The target was the RNA chaperone Hfq from a Deltaproteobacteria bacterium.

Target sequence: MERAKINVQDQVLNVSRKERVLVEIQLMGGEKIRGHIQSFDEYCIWLKQEDGKETMVYKHALISLTPQTPILLSKKELSKEGQ

Starting nanobody (VHH), numbered sequentially like the target: EVQLLESGGGLVQAGDSLRLSCAASGRTSSIATMGWFRQAPGKEREFVAAIILDFGITYYADSVKGRFTISRDNAKNTVYLQMNSLKPEDTAIYYCAASRKYIFSNEQPPSLYDYWGQGTQVTVSS

Structure prediction before any mutation:
Amino acid sequence: MERAKINVQDQVLNVSRKERVLVEIQLMGGEKIRGHIQSFDEYCIWLKQEDGKETMVYKHALISLTPQTPILLSKKELSKEGQ
Amino acid sequence: EVQLLESGGGLVQAGDSLRLSCAASGRTSSIATMGWFRQAPGKEREFVAAIILDFGITYYADSVKGRFTISRDNAKNTVYLQMNSLKPEDTAIYYCAASRKYIFSNEQPPSLYDYWGQGTQVTVSS
């Protein structure tokens, strides 16, 4: 169950990165950061904000991710083809 | 312009089960997460359960974990809350809610949700 939740989070991150969608990330404590996902690994997400500022966010602090334009999760992406 | 319609509330005895349904209509394609909240008289609206629709991944408040199960039928744009082993403290108005956010937490404030149903009363007598 915990691993499945990590996998879903990573799938949403990867689609958002590949489609270059502006996202809003809400963190524990209520802070919101807007940017484009550059990369991520097991622990961290690297964001580039619209002013060019680059910020690293810890995954354990992430509460929610909101794509500012809709993303479409294809059957290929849900099955993790090509990732 | 998303509408949420709850059903299935009622009066039951402690230990009974009850199943709530929430049908979503309108522009539902942007909804990423659906869930249930409840509000007892004189208390704040509190998180109960949520599901990320495309993945079927679920989150629960500690107070209901193991007793309540959220599920979905994406073909019907409907989510369900199966409530087992009901207790008098589960008495509340239960609200369906929907969000455009992908929400990854067992602690979810109501401010994360964009659309709300009108609520259905669940009363559990001892």
């Amino acid at each position: 169950m915990e691993r499945a939740k990590i996998n879903v989070q990573d799938q949403v991150l990867n689609v958002s990165r590949k489609e270059r969608v502006l996202v809003e990330i809400q963190l524990m404590g209520g802070e919101k950061i807007r940017g484009h996902i550059q990369s991520f690994d097991e622990y961290c997400i690297w964001l580039k904000q619209e002013d060019g500022k680059e910020t690293m966010v810890y995954k354990h602090a992430l509460i929610s991710l909101t794509p500012q334009t809709p993303i479409l999760l294809s059957k290929k992406e849900l099955s993790k083809e090509g990732q | 312009e998303v509408q949420l319609l709850e059903s299935g509330g009622g009066l039951v005895q402690a230990g009974d089960s009850l199943r709530l349904s929430c049908a979503a209509s309108g522009r539902t394609s942007s909804i990423a997460t659906m869930g249930w909240f409840r509000q007892a008289p004189g208390k704040e609206r509190e998180f109960v359960a949520a599901i990320i629709l495309d993945f079927g991944i679920t989150y629960y408040a500690d107070s209901v974990k193991g007793r309540f199960t959220i599920s979905r039928d994406n073909a019907k744009n409907t989510v369900y809350l199966q409530m087992n082993s009901l207790k008098p403290e589960d008495t509340a108005i239960y609200y369906c809610a929907a969000s455009r956010k992908y929400i990854f937490s067992n602690e979810q404030p109501p401010s994360l949700y964009d659309y709300w149903g009108q609520g259905t009363q669940v009363t559990v007598s001892s």

All structures and outcomes here were computed, so experiments might show different effects on binding.

With S105D in CDR3, binding was expected to fall sharply relative to the starting design. The binder's Ser105 had only grazed Ile63 on a target strand, and the aspartate variant could not be placed reliably on the target. A charge beside this hydrophobic side chain was probably unfavorable.

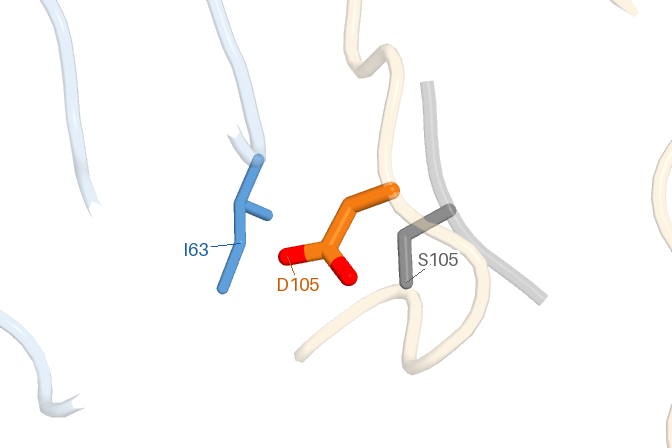
S105D laid onto the earlier pose near target Ile63, with the old side chain gray, the new one orange and target residues blue. Only one of the repeated predictions is pictured each time, with dashes for its possible hydrogen bonds; a bond that most other predictions lack is treated as absent in the text.

Y102A, also in CDR3, greatly reduced predicted binding. Tyr102 had packed against the target's Val12, Pro67 and Leu73 and formed a main-chain hydrogen bond with Leu65. No dependable binding mode emerged with alanine, whose methyl group presumably could not cover this hydrophobic patch.

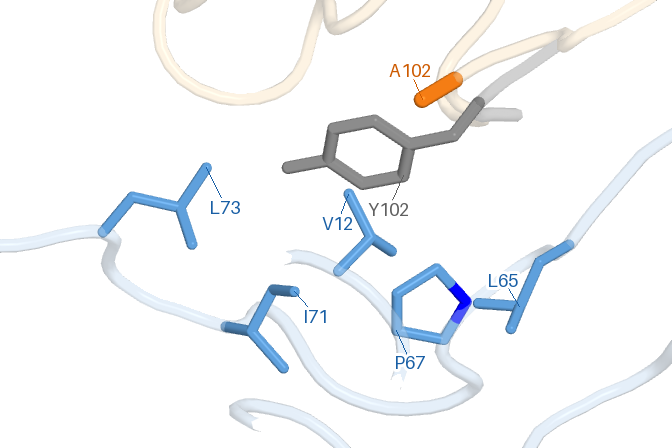
Y102A laid onto the earlier pose, with target Val12, Leu65, Pro67, Ile71 and Leu73.

Y59L in CDR2 was predicted to be a major setback. Tyr59 had rested against Lys5 in the target's helix, and with leucine the complex became uncertain. A flat aromatic ring can lie along a lysine side chain and attract its charge, which a branched aliphatic group may have been unable to mimic.

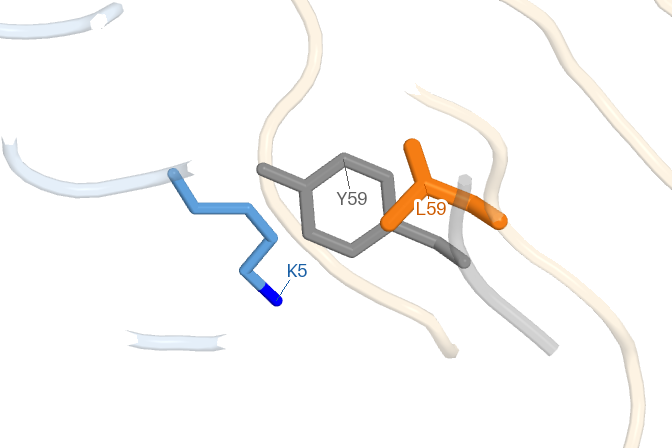
Y59L beside target Lys5.

With S105A in CDR3, the starting design was outperformed in predicted binding. Alanine packed against target Ile63, which serine had scarcely reached, although the binder's Ile103 lost its packing on Ser64. A small nonpolar group plausibly suited the isoleucine surface. This variant became the current lead.

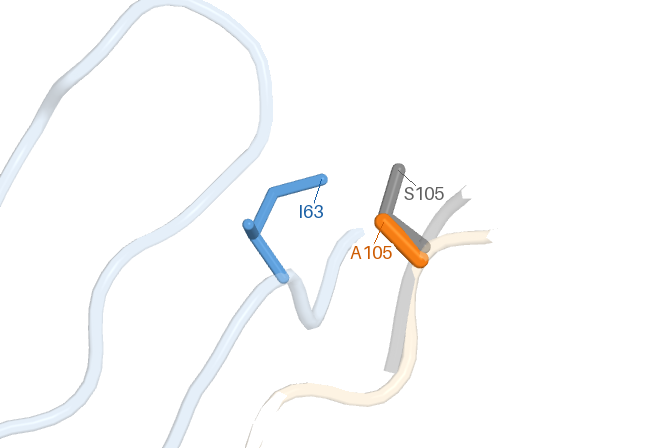
S105A beside target Ile63.

F104Y in CDR3 made modelled binding much weaker than that of the current lead. Phe104 had packed against the target's Gln9, Val12, Leu62 and Ser64, with a main-chain hydrogen bond to Ile63. The variant bound in a different pose, in which tyrosine contacted Val8, Val12 and Ile71 and hydrogen-bonded to Gln11 and the Ile71 backbone. The original site apparently fitted phenylalanine too closely to accept an added hydroxyl.

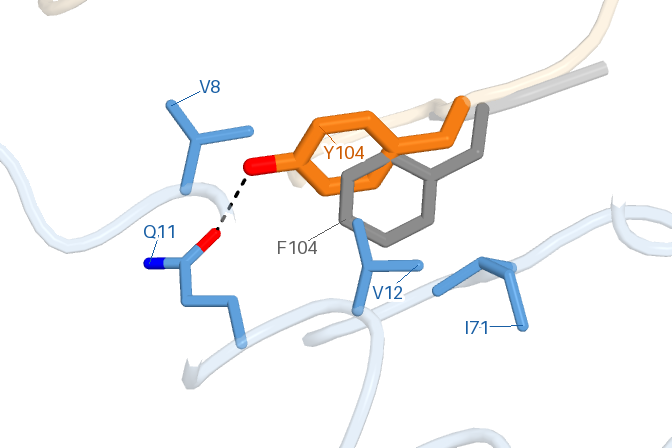
F104Y with the old binder laid onto the new pose, showing target Val8, Gln11, Val12 and Ile71.

For Y59D in CDR2, the predicted outcome was a large loss of affinity. Aspartate replaced the ring's packing on target Lys5 with a salt bridge. Elsewhere, the binder's Phe104 gained contact with Val8 and Ala105 gained a main-chain hydrogen bond to Ile63, while Thr58 lost a backbone hydrogen bond to Lys5. Together with Y59L, this suggested that the aromatic ring mattered more than pairing the lysine's charge.

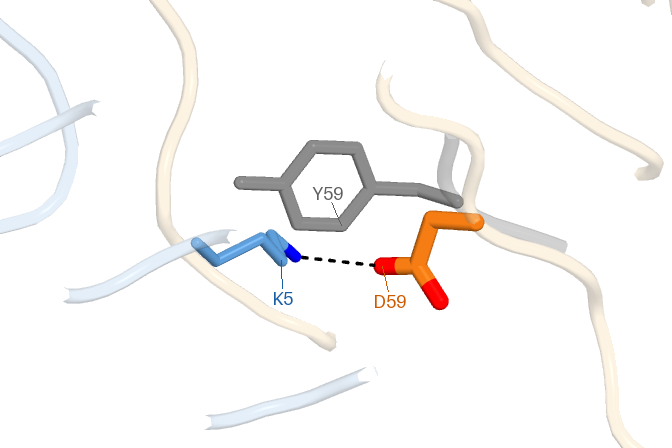
Y59D beside target Lys5.

Once Y102H was introduced in CDR3, binding was expected to decrease steeply. In the current lead, Tyr102 covered the target's Val12, Pro67, Ile71 and Leu73 and kept its backbone bond to Leu65. Histidine gave no trustworthy pose. Although aromatic, it was probably too small and polar for these nonpolar neighbors.

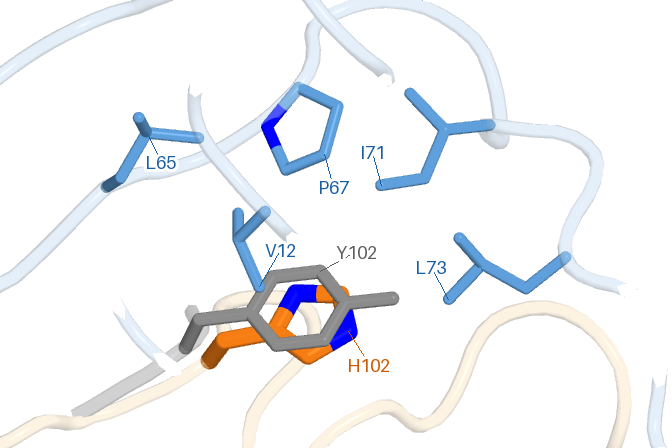
Y102H laid onto the earlier pose, with target Val12, Leu65, Pro67, Ile71 and Leu73.

Y102V, at the same position, strongly reduced predicted binding. Tyrosine's contacts again gave way to an unresolved binding mode. Valine is hydrophobic but short, so the patch seemed to require reach and surface area as well as nonpolar character.

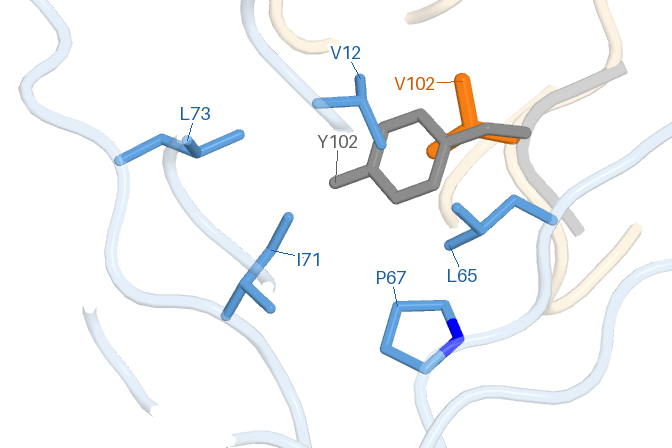
Y102V laid onto the earlier pose, with target Val12, Leu65, Pro67, Ile71 and Leu73.

F55P in CDR2 was predicted to be an improvement. Phe55 had spread across the target's Val8, Gln11, Val12, Leu73 and Leu78, whereas proline touched only Val8. The binder's Ile52 gained packing on Val8, but Asp54 lost contact with Leu73 and Thr58 lost its backbone bond to Lys5. These mostly diminished contacts did not explain the gain, though proline may have stiffened the loop in a useful shape. The mutation joined S105A in the current lead.

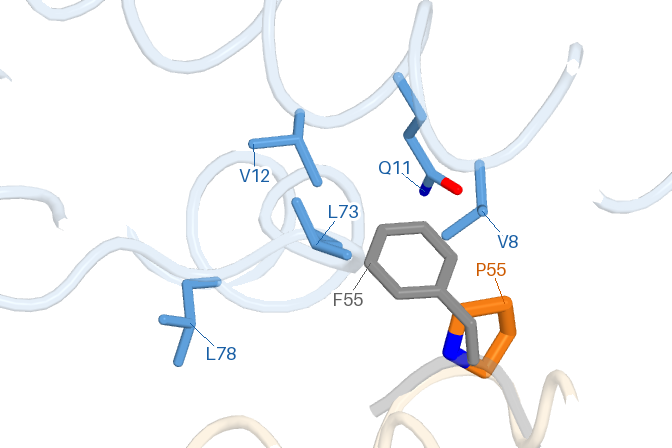
F55P with target Val8, Gln11, Val12, Leu73 and Leu78.

With E107K in CDR3, the current lead was roughly matched in predicted binding. Neither glutamate nor lysine made lasting contact with the target, which probably explained why reversing the charge mattered so little. Glu107 was retained.

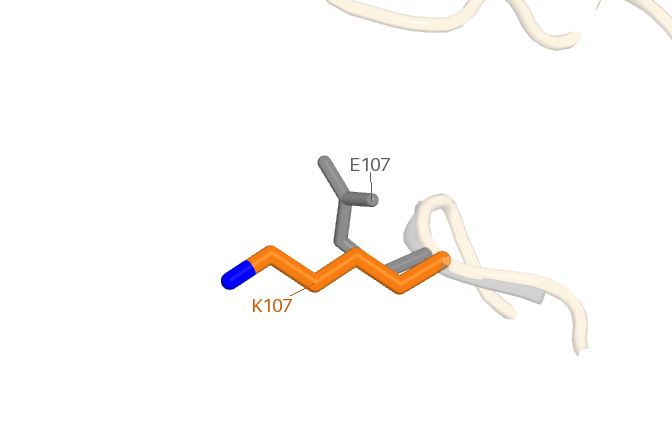
E107K, with no target residue close enough to be drawn.

T58Y in CDR2 made modelled binding weaker. Threonine and tyrosine both merely brushed target Lys5, so the larger side chain added no useful packing. The contacts offered no clear reason for the decline.

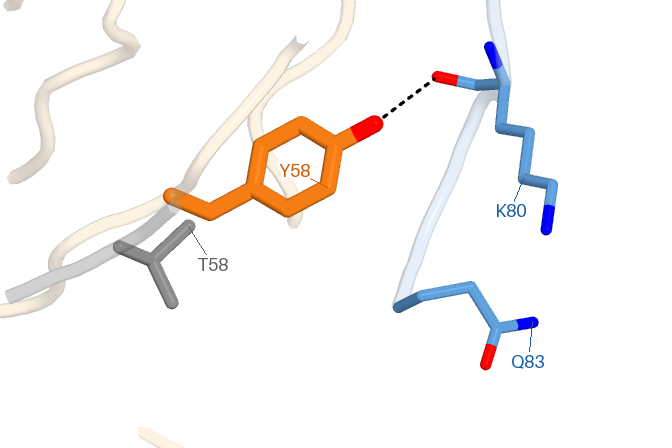
T58Y with target Lys80 and Gln83.

For K101S in CDR3, the predicted outcome was a gain of affinity. Lys101 had lain against Ser64 and Thr66 on the target strand, and serine instead formed a hydrogen bond to Thr66. A short polar side chain may have matched this hydroxyl-bearing surface better than a long, flexible, charged one. K101S was carried forward with S105A+F55P.

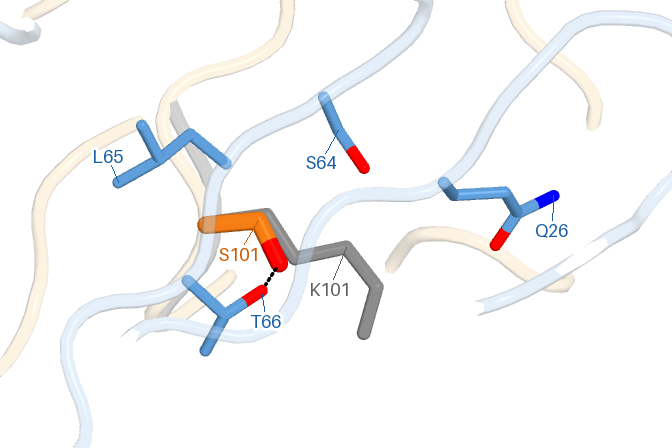
K101S with target Gln26, Ser64, Leu65 and Thr66.

After F104M in CDR3, binding was expected to drop far below that of the current lead. Methionine kept the backbone bond to target Ile63 and the contact with Gln9, and it reached Val8, but it gave up Val12, Leu62 and Ser64. The binder also lost the packing of Tyr59 on Lys5 and of Ala105 on Ile63, along with a hydrogen bond from Asn106 to Lys5. Phenylalanine's rigid shape appeared to seat the loop in a way that neither methionine nor tyrosine reproduced.

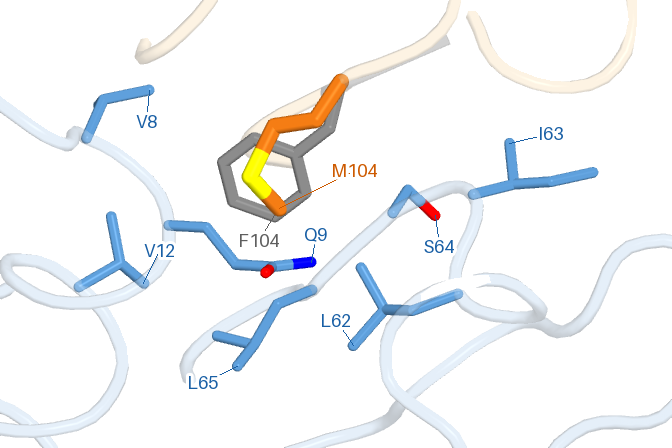
F104M with target Val8, Gln9, Val12, Leu62, Ile63, Ser64 and Leu65.

A105S, which restored the original CDR3 serine, did not appreciably alter predicted binding. Packing on target Ile63 faded to a slight touch, and the binder lost both the Asn106 bond to Lys5 and the contact of Leu112 with Ile63. Alanine's earlier advantage thus seemed to depend on the surrounding sequence, and these contacts were apparently dispensable here. Ala105 remained in the current lead.

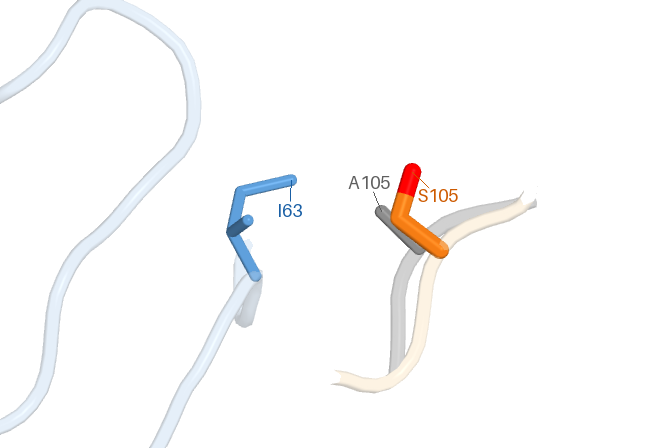
A105S beside target Ile63.

S101I in CDR3 was predicted to be a severe setback. The mutation removed the hydroxyl that had bonded to target Thr66, and the variant had no well-defined placement. Since lysine had been tolerated without that bond, isoleucine's branched, nonpolar bulk next to the strand was the more likely cause.

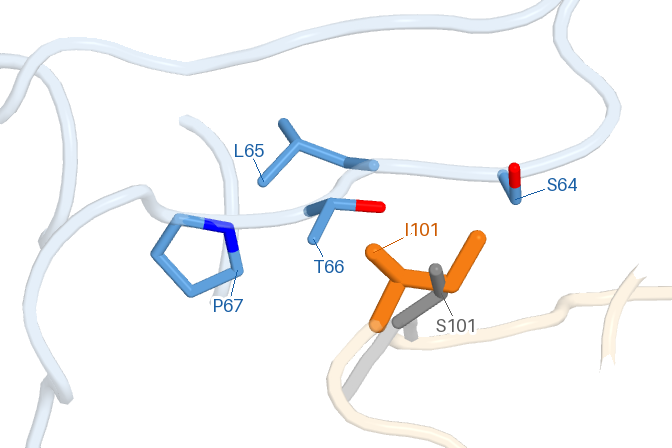
S101I laid onto the earlier pose, with target Ser64, Leu65, Thr66 and Pro67.

With Y102F in CDR3, the current lead was approximately equaled in predicted binding. Phenylalanine preserved the packing on the target's Val12, Pro67, Ile71 and Leu73, as well as the backbone bond to Leu65. In view of the alanine, histidine and valine variants, the six-membered ring appeared to be the essential feature and the hydroxyl optional. Tyr102 was kept.

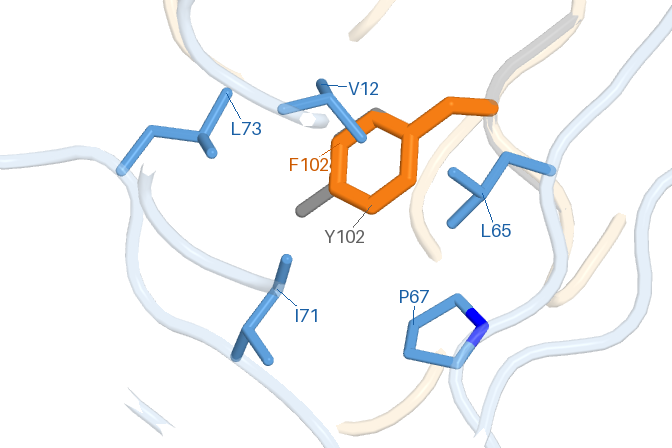
Y102F with target Val12, Leu65, Pro67, Ile71 and Leu73.

I103L in CDR3 made modelled binding far weaker. Ile103 had only skimmed the target's Ile63 and Ser64. Leucine packed on Ser64 and the binder's Asp54 gained a hydrogen bond to the Leu73 backbone, while Ala105 lost its packing on Ile63. These changes did not account for so large a loss. Beta-branched isoleucine favors an extended backbone and may have helped align its neighbors, Tyr102 and Phe104, with the target strand.

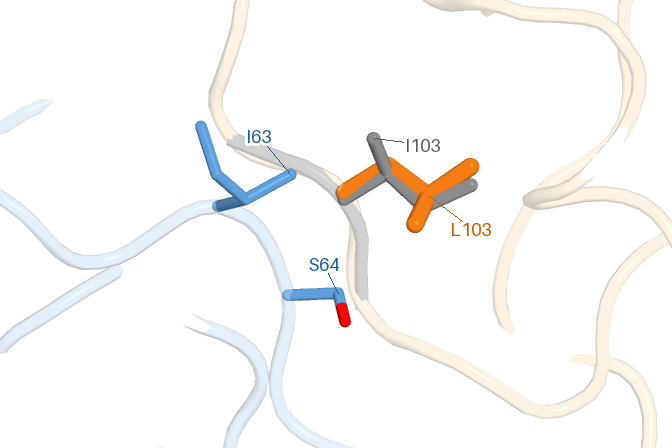
I103L with target Ile63 and Ser64.

The best design overall carried F55P+K101S+S105A. It was predicted to bind far better than the starting nanobody, through a confidently modelled interface.

Final sequence: EVQLLESGGGLVQAGDSLRLSCAASGRTSSIATMGWFRQAPGKEREFVAAIILDPGITYYADSVKGRFTISRDNAKNTVYLQMNSLKPEDTAIYYCAASRSYIFANEQPPSLYDYWGQGTQVTVSS

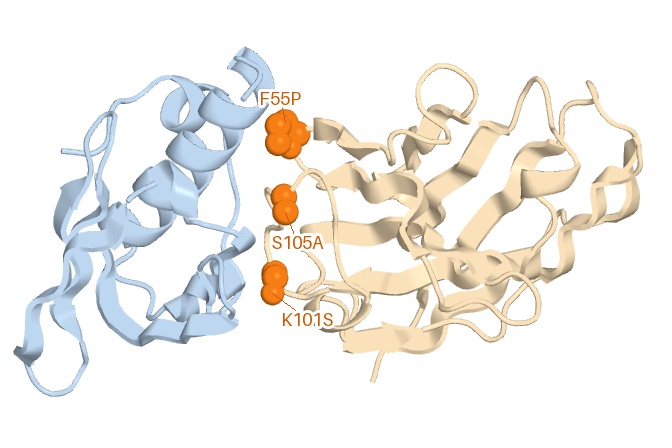
The final complex, with the target pale blue, the binder pale orange and side chains that differ from the start shown as orange spheres.

The predictions favored a binder whose CDR3 ran along the target strand, with main-chain hydrogen bonds from position 102 to Leu65 and from 104 to Ile63. Position 102 needed tyrosine or phenylalanine over the target's Val12, Pro67, Ile71 and Leu73. Position 104 needed phenylalanine between helix and strand, and isoleucine was preferred at 103 despite its minimal contact. Small residues suited the flanks: serine at 101 to bond with Thr66, and alanine or, in the final background, serine at 105 beside Ile63. In CDR2, the models favored tyrosine at 59 against target Lys5 and proline at 55, which joined the binder's Ile52 and Ile57 on Val8.

The models disfavored smaller side chains at 102, tyrosine or methionine at 104, isoleucine at 101, leucine at 103, aspartate at 105 and tyrosine at 58. They also disfavored replacing the ring at 59, even in exchange for a salt bridge. Charge reversal at 107 made little difference, and additional contacts alone were a poor guide to predicted affinity.